# Fitting a nanobody to a mixed polar and nonpolar surface

A protein surface that mixes aromatic and aliphatic side chains with charged and polar ones poses a chemical problem. A binder gains by shielding the nonpolar groups from water, but pays for any polar group that it buries without a partner. The site considered here, on fructose-6-phosphate aldolase from Bacteroidia, presents such a mixture across its strands, loops and helical turns.

The target sequence, which may be one domain of the protein, is: MYLLKVKGTSNLPDFVQLRDENMKLLAYFTPGNAEKSLVTYGFKRSKRKKLMKEIPSLDYGILTKIQTR

The starting nanobody (VHH) is: QVQLVESGGGVVQPGRSLRLSCAASGSIFFITDMGWYRQAPGKQRELVASIIVVGGITNYADSVKGRFTISRDNSKNTMYLQMNSLKPEDTAVYYCYAVVLLSPGFVPGDFDDYWGQGTQVTVSS

Here is the predicted structure of the unmutated complex.
């Protein structure tokens, strides 16, 4: 899986995209609401914990591979 | 609702070029992906090229690398596919594809996939 951080604008907050190995969009959420969003998308606790660990260190516009799948 | 309209298809000889366009319209909050798929008779629909809008991250099928270029106009919701050095095996219906965020709500189902009706590209001598 991949994370992609999107830089916000005046009308759009910063947010994060979660994508599969084929770049299909699986989820998107704000960093501040990430864990609640991941629960709603149906991600299990172990995957959520690993994803949550990586979010603070994301660089804008750079795909970051996460080995949870 | 979002509508995608393709244009630029046609019949050309091998070695020639075509440029496909895809215009997106409707209730659009944010387009996050655009791309092109194609389907030849008797084959499954396959990815040709895609772009993730953030960072301009492109992806190409191996069969079109170096010949096809995806691009988009940031000031318009329009995407292009430049197809150079066309071959008979490029003959297919080409479909525009987009992933659209519907609102800043950030909930399940708050984004959706949209497809165009397709445009025929035929490469024959």
């Amino acid at each position: 899986m991949y994370l992609l951080k999107v830089k916000g604008t005046s009308n759009l907050p910063d947010f994060v995209q979660l994508r599969d190995e084929n770049m299909k969009l699986l989820a998107y959420f704000t960093p501040g609401n990430a864990e609640k969003s991941l629960v709603t998308y149906g991600f299990k606790r172990s995957k959520r914990k690993k994803l949550m660990k990586e979010i603070p260190s994301l660089d804008y516009g750079i795909l970051t591979k996460i080995q949870t799948r | 609702q979002v509508q995608l309209v393709e244009s630029g298809g046609g019949v050309v000889q091998p070695g020639r070029s075509l440029r496909l366009s895809c215009a997106a319209s409707g209730s659009i909050f944010f387009i996050t992906d655009m791309g092109w798929y194609r389907q030849a008779p008797g084959k499954q629909r396959e990815l040709v090229a895609s772009i993730i809008v953030v960072g301009g991250i492109t992806n190409y099928a191996d069969s079109v690398k170096g010949r096809f270029t995806i691009s988009r106009d940031n000031s318009k919701n329009t995407m292009y596919l430049q197809m150079n050095s066309l071959k008979p095996e490029d003959t297919a219906v080409y479909y525009c594809y987009a992933v659209v965020l519907l609102s800043p709500g950030f909930v399940p189902g708050d984004f959706d996939d949209y497809w165009g009706q397709g445009t025929q590209v035929t490469v024959s001598s």

All structures and effects described here are predictions from a model, and none has been tested by experiment. Numbering is sequential along each chain and follows no antibody scheme. Mutations are made in the binder, always on the best design so far, and residues belong to the binder unless labelled as the target's. Its three binding loops are called CDR1, CDR2 and CDR3.

## Leu101Phe

Leu101, in CDR3, rests against the target's strand residues Phe15 and Tyr28. With Leu101Phe, interaction with the target is predicted to be essentially unaffected, and leucine is retained.

The new ring keeps target Tyr28 and exchanges target Phe15 for Leu25, while binder Phe30 loses target Leu12. One set of nonpolar contacts seems to replace another of similar worth.

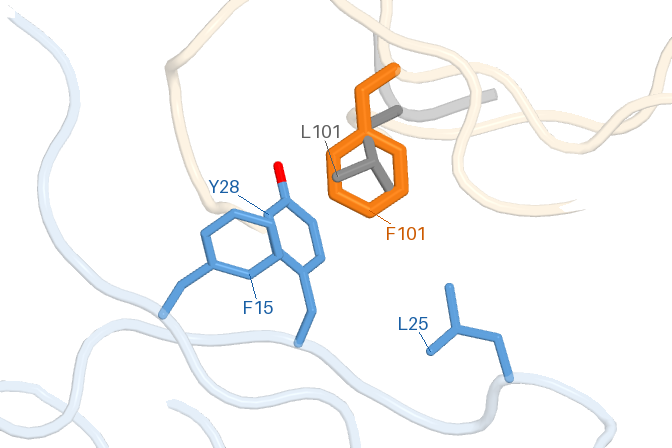
Leu101Phe, with the old side chain in gray, the new one in orange, and target Phe15, Leu25 and Tyr28 in blue. Dashes in these pictures mark polar contacts in a single prediction; the discussion ignores those that don't recur across predictions.

## Phe30Tyr/Asp33Phe/Phe106Leu

In CDR1, Phe30 lies against target Leu12 and Phe15, and Asp33 forms a salt bridge with target Arg19. In CDR3, Phe106 contacts target Pro13, Phe15, Tyr28, Phe29 and Thr30. In the presence of Phe30Tyr/Asp33Phe/Phe106Leu, modelled binding appears diminished, and the variant is set aside.

The binder cannot be placed reliably. Losing a charge pair, shrinking a well-packed side chain or adding a hydroxyl to a nonpolar contact could each contribute.

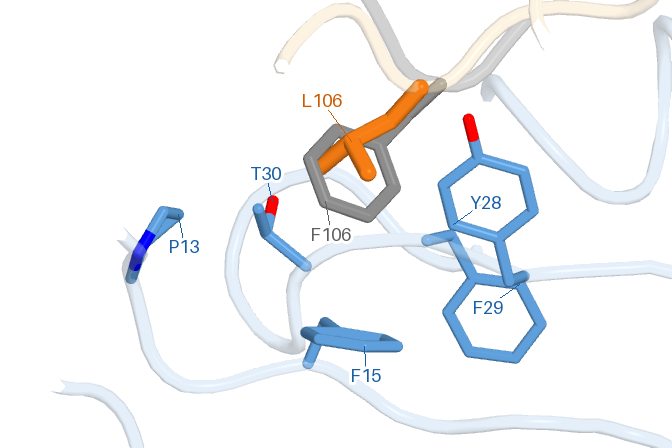
Phe106Leu, with the variant laid onto the earlier design's pose, among target Pro13, Phe15, Tyr28, Phe29 and Thr30.

## Ser103Asn/Val107Ile

In CDR3, Ser103 only grazes target Tyr28, as Val107 does target Tyr41. For the Ser103Asn/Val107Ile variant, predicted affinity improves, and both mutations are carried forward.

Asn103 remains at the edge of target Tyr28, while Ile107 settles against target Asn33. The extra carbon of isoleucine may help it reach that loop, although neither mutation is examined alone.

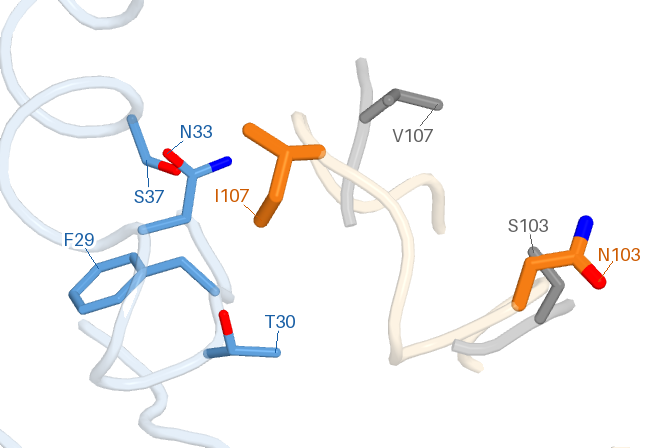
Ser103Asn/Val107Ile, with the old binder laid onto the new pose, near target Phe29, Thr30, Asn33 and Ser37.

## Leu101Lys

Leu101 spans the rings of target Phe15 and Tyr28. The prediction for Leu101Lys places it below the best design so far, so leucine stays.

Lysine merely brushes target Leu12 and Tyr28. Elsewhere, Ile107 leaves target Asn33 and Phe111 leaves target Leu26. A charged amine is costly to remove from water, which probably makes lysine a poor filler for this aromatic patch.

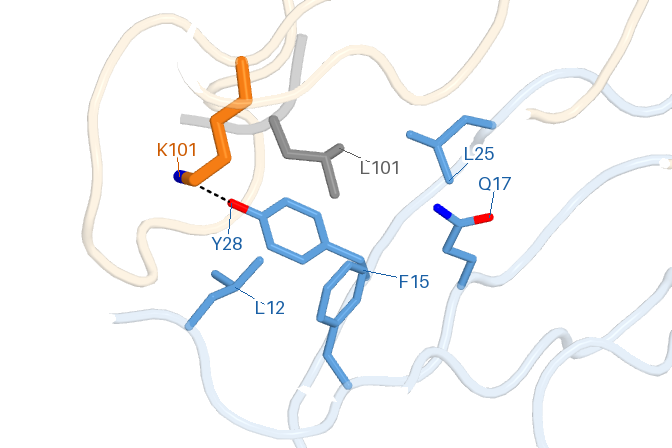
Leu101Lys beside target Leu12, Phe15, Gln17, Leu25 and Tyr28.

## Leu101Pro

The same leucine, in contact with target Phe15 and Tyr28, now becomes proline. Against the best design so far, Leu101Pro is predicted to bind more weakly and is discarded.

Proline reaches only target Tyr28. In CDR1, Phe30 loses target Phe15, and Thr32 loses its hydrogen bonds to target Gln17 and Arg19. Proline's short reach and constrained backbone may alter how the neighbouring loop sits.

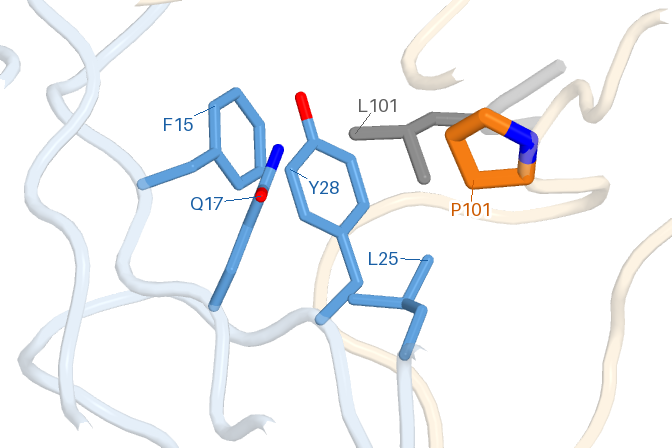
Leu101Pro with target Phe15, Gln17, Leu25 and Tyr28.

## Thr32Asn/Gly105Arg/Ile107Val

Thr32 hydrogen-bonds to target Gln17 and Arg19, Gly105 in CDR3 has no lasting contact, and Ile107 meets target Asn33. With Thr32Asn/Gly105Arg/Ile107Val, interaction is expected to be strongly disfavoured, and none of the mutations is kept.

No dependable arrangement of the complex emerges. Asparagine may miss threonine's hydrogen-bond geometry, or arginine may restrict a loop that relies on glycine's flexibility, but the effects cannot be separated.

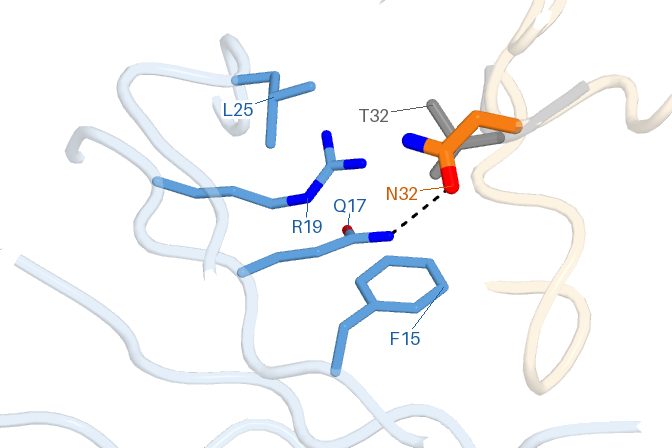
Thr32Asn near target Phe15, Gln17, Arg19 and Leu25.

## Phe111Ala

Phe111, in CDR3, covers target Leu25, Leu26 and Tyr28. In the presence of Phe111Ala, computed binding appears diminished, and phenylalanine is retained.

Alanine keeps only target Tyr28, and the backbone hydrogen bond from Asp110 to that tyrosine disappears. A methyl group is probably too small to shield the target's leucines as the ring does.

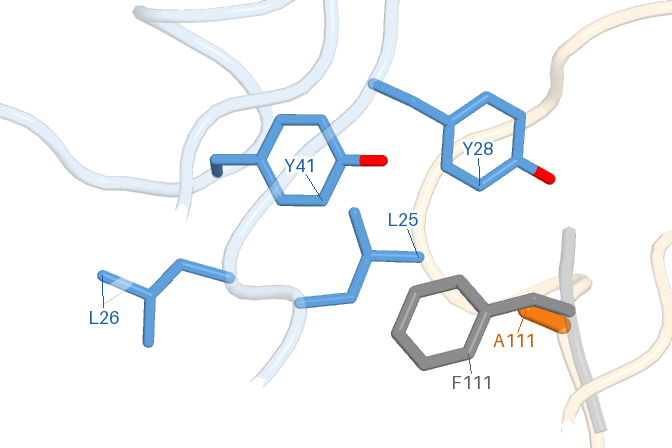
Phe111Ala with target Leu25, Leu26, Tyr28 and Tyr41.

## Asp110Ile

Asp110, in CDR3, hydrogen-bonds to target Tyr28 through its backbone. For the Asp110Ile variant, predicted affinity improves, making this the best design so far.

Isoleucine makes the same backbone bond, so the contacts do not explain the gain. Removing a charge near the interface may lower the cost of shedding water, or the branched side chain may steady the loop.

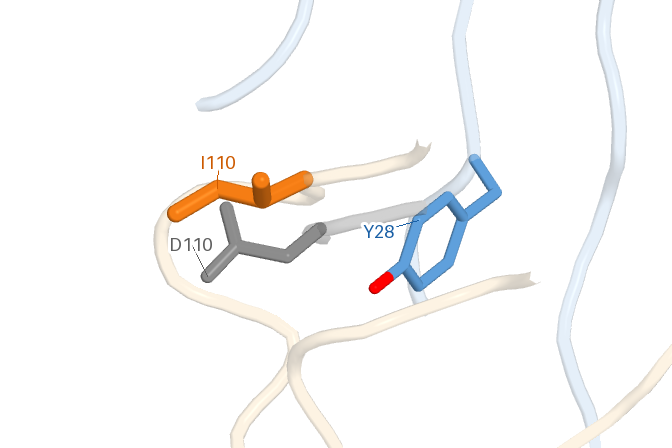
Asp110Ile beside target Tyr28.

## Thr32Glu/Val54Thr/Phe111His

Thr32 bonds to target Gln17 and Arg19, Val54 in CDR2 sits on target Leu4 and Val6, and Phe111 covers target Leu25, Leu26 and Tyr28. Modelling places Thr32Glu/Val54Thr/Phe111His below the best design so far, and it is dropped.

Glu32 holds target Gln17 but not Arg19, His111 only skims target Leu25 and Tyr28, and Phe106 loses target Pro13 and Phe15. Since Thr54 preserves valine's contacts, the other two mutations are the likelier causes.

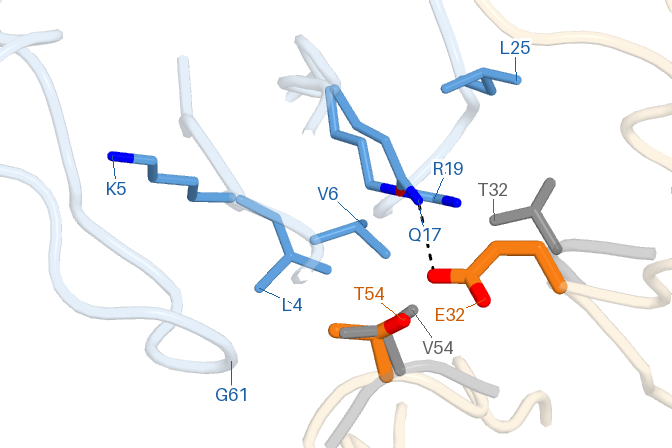
Thr32Glu/Val54Thr with target Leu4, Val6, Gln17 and Arg19.

## Thr32Glu/Phe111His

This variant leaves Val54 alone but again replaces Thr32, the partner of target Gln17 and Arg19, and the Phe111 ring over target Leu25, Leu26 and Tyr28. Against the best design so far, Thr32Glu/Phe111His is predicted to bind far more weakly and is rejected.

Its position on the target is uncertain, so contacts cannot explain why the loss is larger without Val54Thr. Disturbing a polar and a nonpolar anchor together is plausibly costly in both variants.

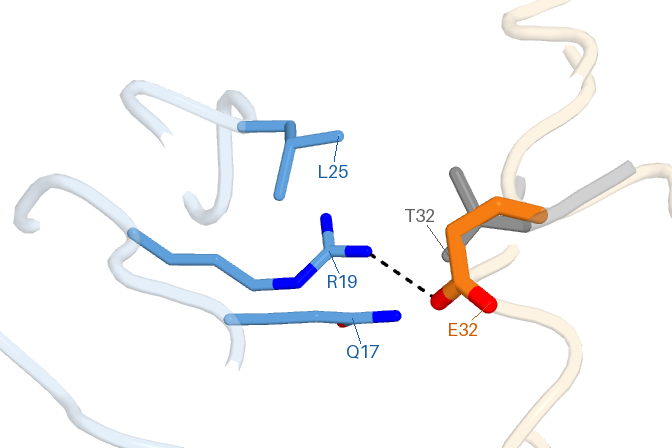
Thr32Glu near target Gln17, Arg19 and Leu25.

## Phe30Ala

The ring of Phe30 lies on target Leu12 and Phe15. With Phe30Ala, interaction is predicted to be strongly disfavoured, so phenylalanine stays.

Alanine makes no persistent contact. Thr32 also loses its hydrogen bonds, and Leu101 loses target Phe15. The ring therefore seems both to bury nonpolar surface and to position its neighbours.

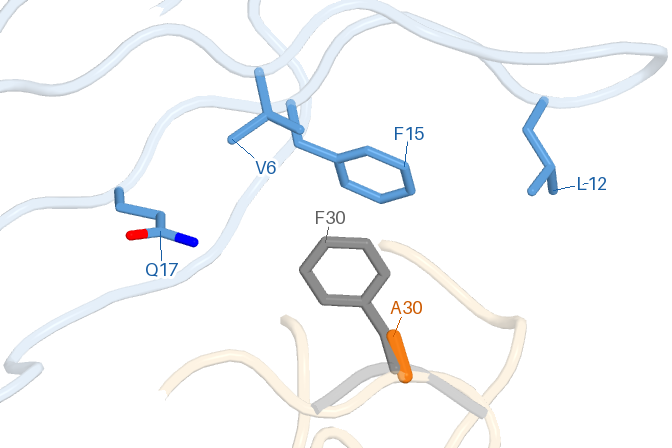
Phe30Ala among target Val6, Leu12, Phe15 and Gln17.

## Phe30Lys/Ile110Met

Phe30 contacts target Leu12 and Phe15, while the Ile110 backbone bonds to target Tyr28. In the presence of Phe30Lys/Ile110Met, modelled binding appears greatly diminished, and neither mutation is kept.

Met110 preserves the backbone bond, but Lys30 only glances off target Thr9. The binder shifts, parting Thr32 from target Arg19, Ile52 from target Met23 and Val54 from target Leu4. Given the alanine result, loss of the ring is the likelier cause.

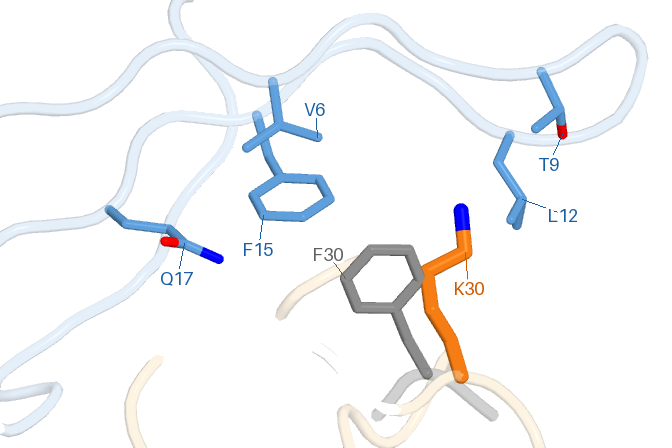
Phe30Lys with target Val6, Thr9, Leu12, Phe15 and Gln17.

## Thr32Glu/Val99Thr/Phe111His

Val99, in CDR3, lightly touches target Leu25, which Phe111 covers along with target Leu26 and Tyr28. Thr32 engages target Gln17 and Arg19. The prediction for Thr32Glu/Val99Thr/Phe111His places it below the best design so far, which is retained.

Glu32 bonds to target Gln17 and forms a salt bridge with target Arg19. Thr99 and His111 both press against target Leu25, and histidine also bonds to that residue's backbone and contacts target Leu26. However, the binder moves, separating Phe29, Phe30 and Val54 from target Leu12, Phe15 and Leu4, respectively. The new polar bonds apparently do not repay the lost packing.

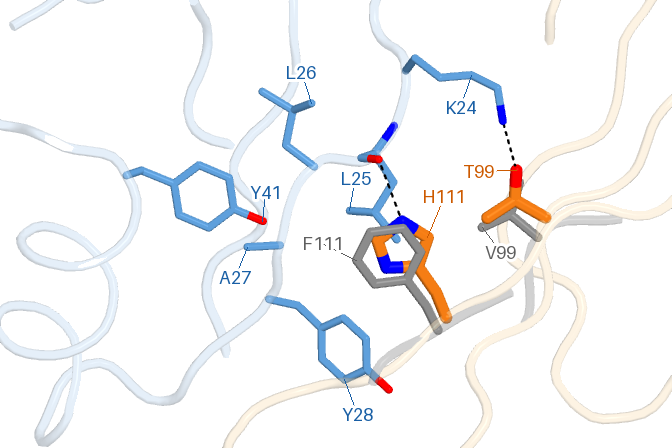
Val99Thr/Phe111His beside target Leu25, Leu26, Ala27 and Tyr28.

## Thr32Glu

Here only Thr32, hydrogen-bonded to target Gln17 and Arg19, is changed. Modelling places Thr32Glu far below the best design so far, and threonine stays.

Glutamate keeps a bond to target Gln17 and pairs its charge with target Arg19, yet Phe30 loses target Phe15 and Val54 loses target Leu4. The longer, charged side chain probably fits only at the expense of packing elsewhere. The contacts do not make clear why the triple mutants containing it suffer less.

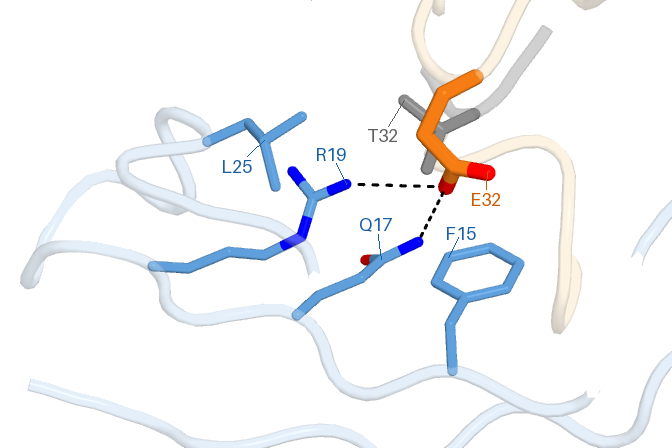
Thr32Glu with target Phe15, Gln17, Arg19 and Leu25.

## Val54Thr/Ile57Phe/Ile107Val

In CDR2, Val54 contacts target Leu4 and Val6, and Ile57 contacts target Leu63. Ile107 rests on target Asn33. Against the best design so far, Val54Thr/Ile57Phe/Ile107Val is predicted to bind more strongly, and all three mutations are adopted.

Thr54, similar in shape to valine, keeps the same partners. Phe57 extends over target Gly61 as well as Leu63, and Val107 meets target Asn33 and Lys36. A flat ring can lie close against glycine, which may explain part of the gain, though no mutation is isolated. The return to valine also suggests that Ile107 is dispensable.

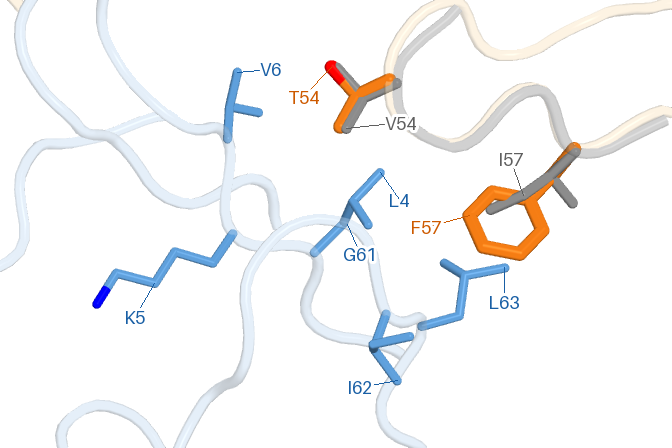
Val54Thr/Ile57Phe with target Leu4, Val6, Gly61 and Leu63.

## Asp33Gln/Ile52Gln/Val107Tyr

Asp33 pairs with target Arg19, Ile52 in CDR2 lies against target Arg19 and Met23, and Val107 touches target Asn33 and Lys36. With Asp33Gln/Ile52Gln/Val107Tyr, interaction is expected to be strongly disfavoured, and the variant is discarded.

The model yields no trustworthy complex. The target's arginine loses both a countercharge and a nonpolar neighbour, and tyrosine may crowd the target's helix, but either explanation is conjecture.

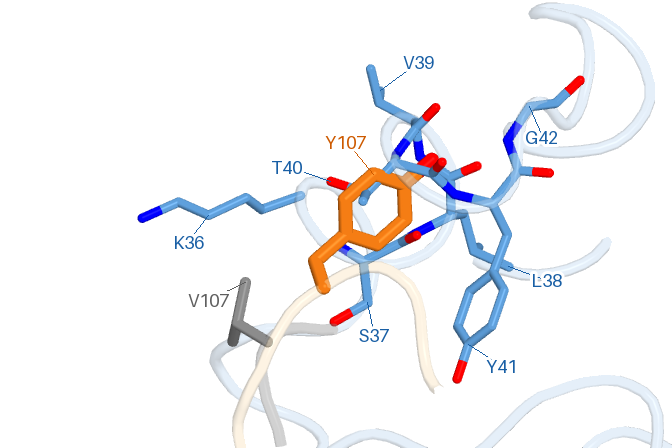
Val107Tyr, with the variant laid onto the earlier design's pose, near target Lys36, Ser37, Thr40 and Tyr41.

## Val54Thr/Ile57Phe/Ser103Asn/Asp110Ile

The best design overall carries these four mutations, with position 107 back at its original valine. It is predicted to bind far better than the starting nanobody, although confidence in the modelled interface is moderate.

Its sequence is: QVQLVESGGGVVQPGRSLRLSCAASGSIFFITDMGWYRQAPGKQRELVASIIVTGGFTNYADSVKGRFTISRDNSKNTMYLQMNSLKPEDTAVYYCYAVVLLNPGFVPGIFDDYWGQGTQVTVSS

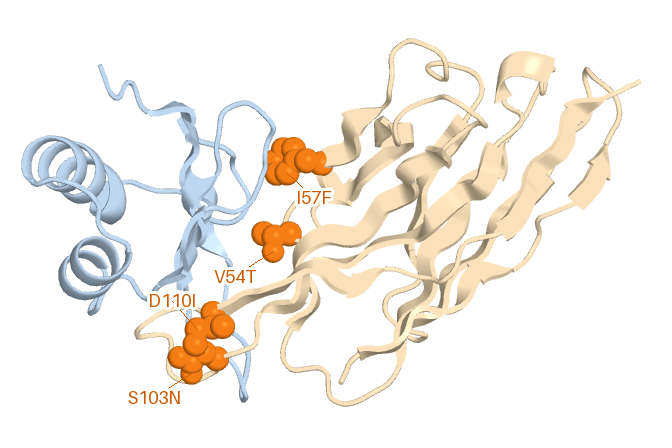
The whole complex, with the target in pale blue, the binder in pale orange and the side chains that differ from the start as orange spheres.

## What the target asks of a binder

The predictions favour large nonpolar side chains over the target's exposed rings and leucines. Phe30 covers target Leu12 and Phe15, Phe111 covers target Leu25, Leu26 and Tyr28, and alanine substitutes for neither. Position 101 accepts leucine or phenylalanine, but lysine and proline are disfavoured. Phe106 also packs broadly, though its contribution is never isolated.

At target Gln17 and Arg19, the predictions favour small, neutral Thr32. The acidic Asp33 and nonpolar Ile52 seem worth preserving beside it, on the evidence of combined mutations only.

The room for improvement appears to lie around these anchors. The favoured combination has threonine at 54, an aromatic ring at 57, asparagine at 103, a branched aliphatic residue at 107 and isoleucine at 110, of which only the last is shown to help on its own. Backbone hydrogen bonds from CDR3 to target Tyr28, Ser37 and Tyr41 complete the modelled interface. The predictions argue against trimming the aromatic anchors, putting charge on the nonpolar patches, or adding a salt bridge at the cost of the surrounding packing.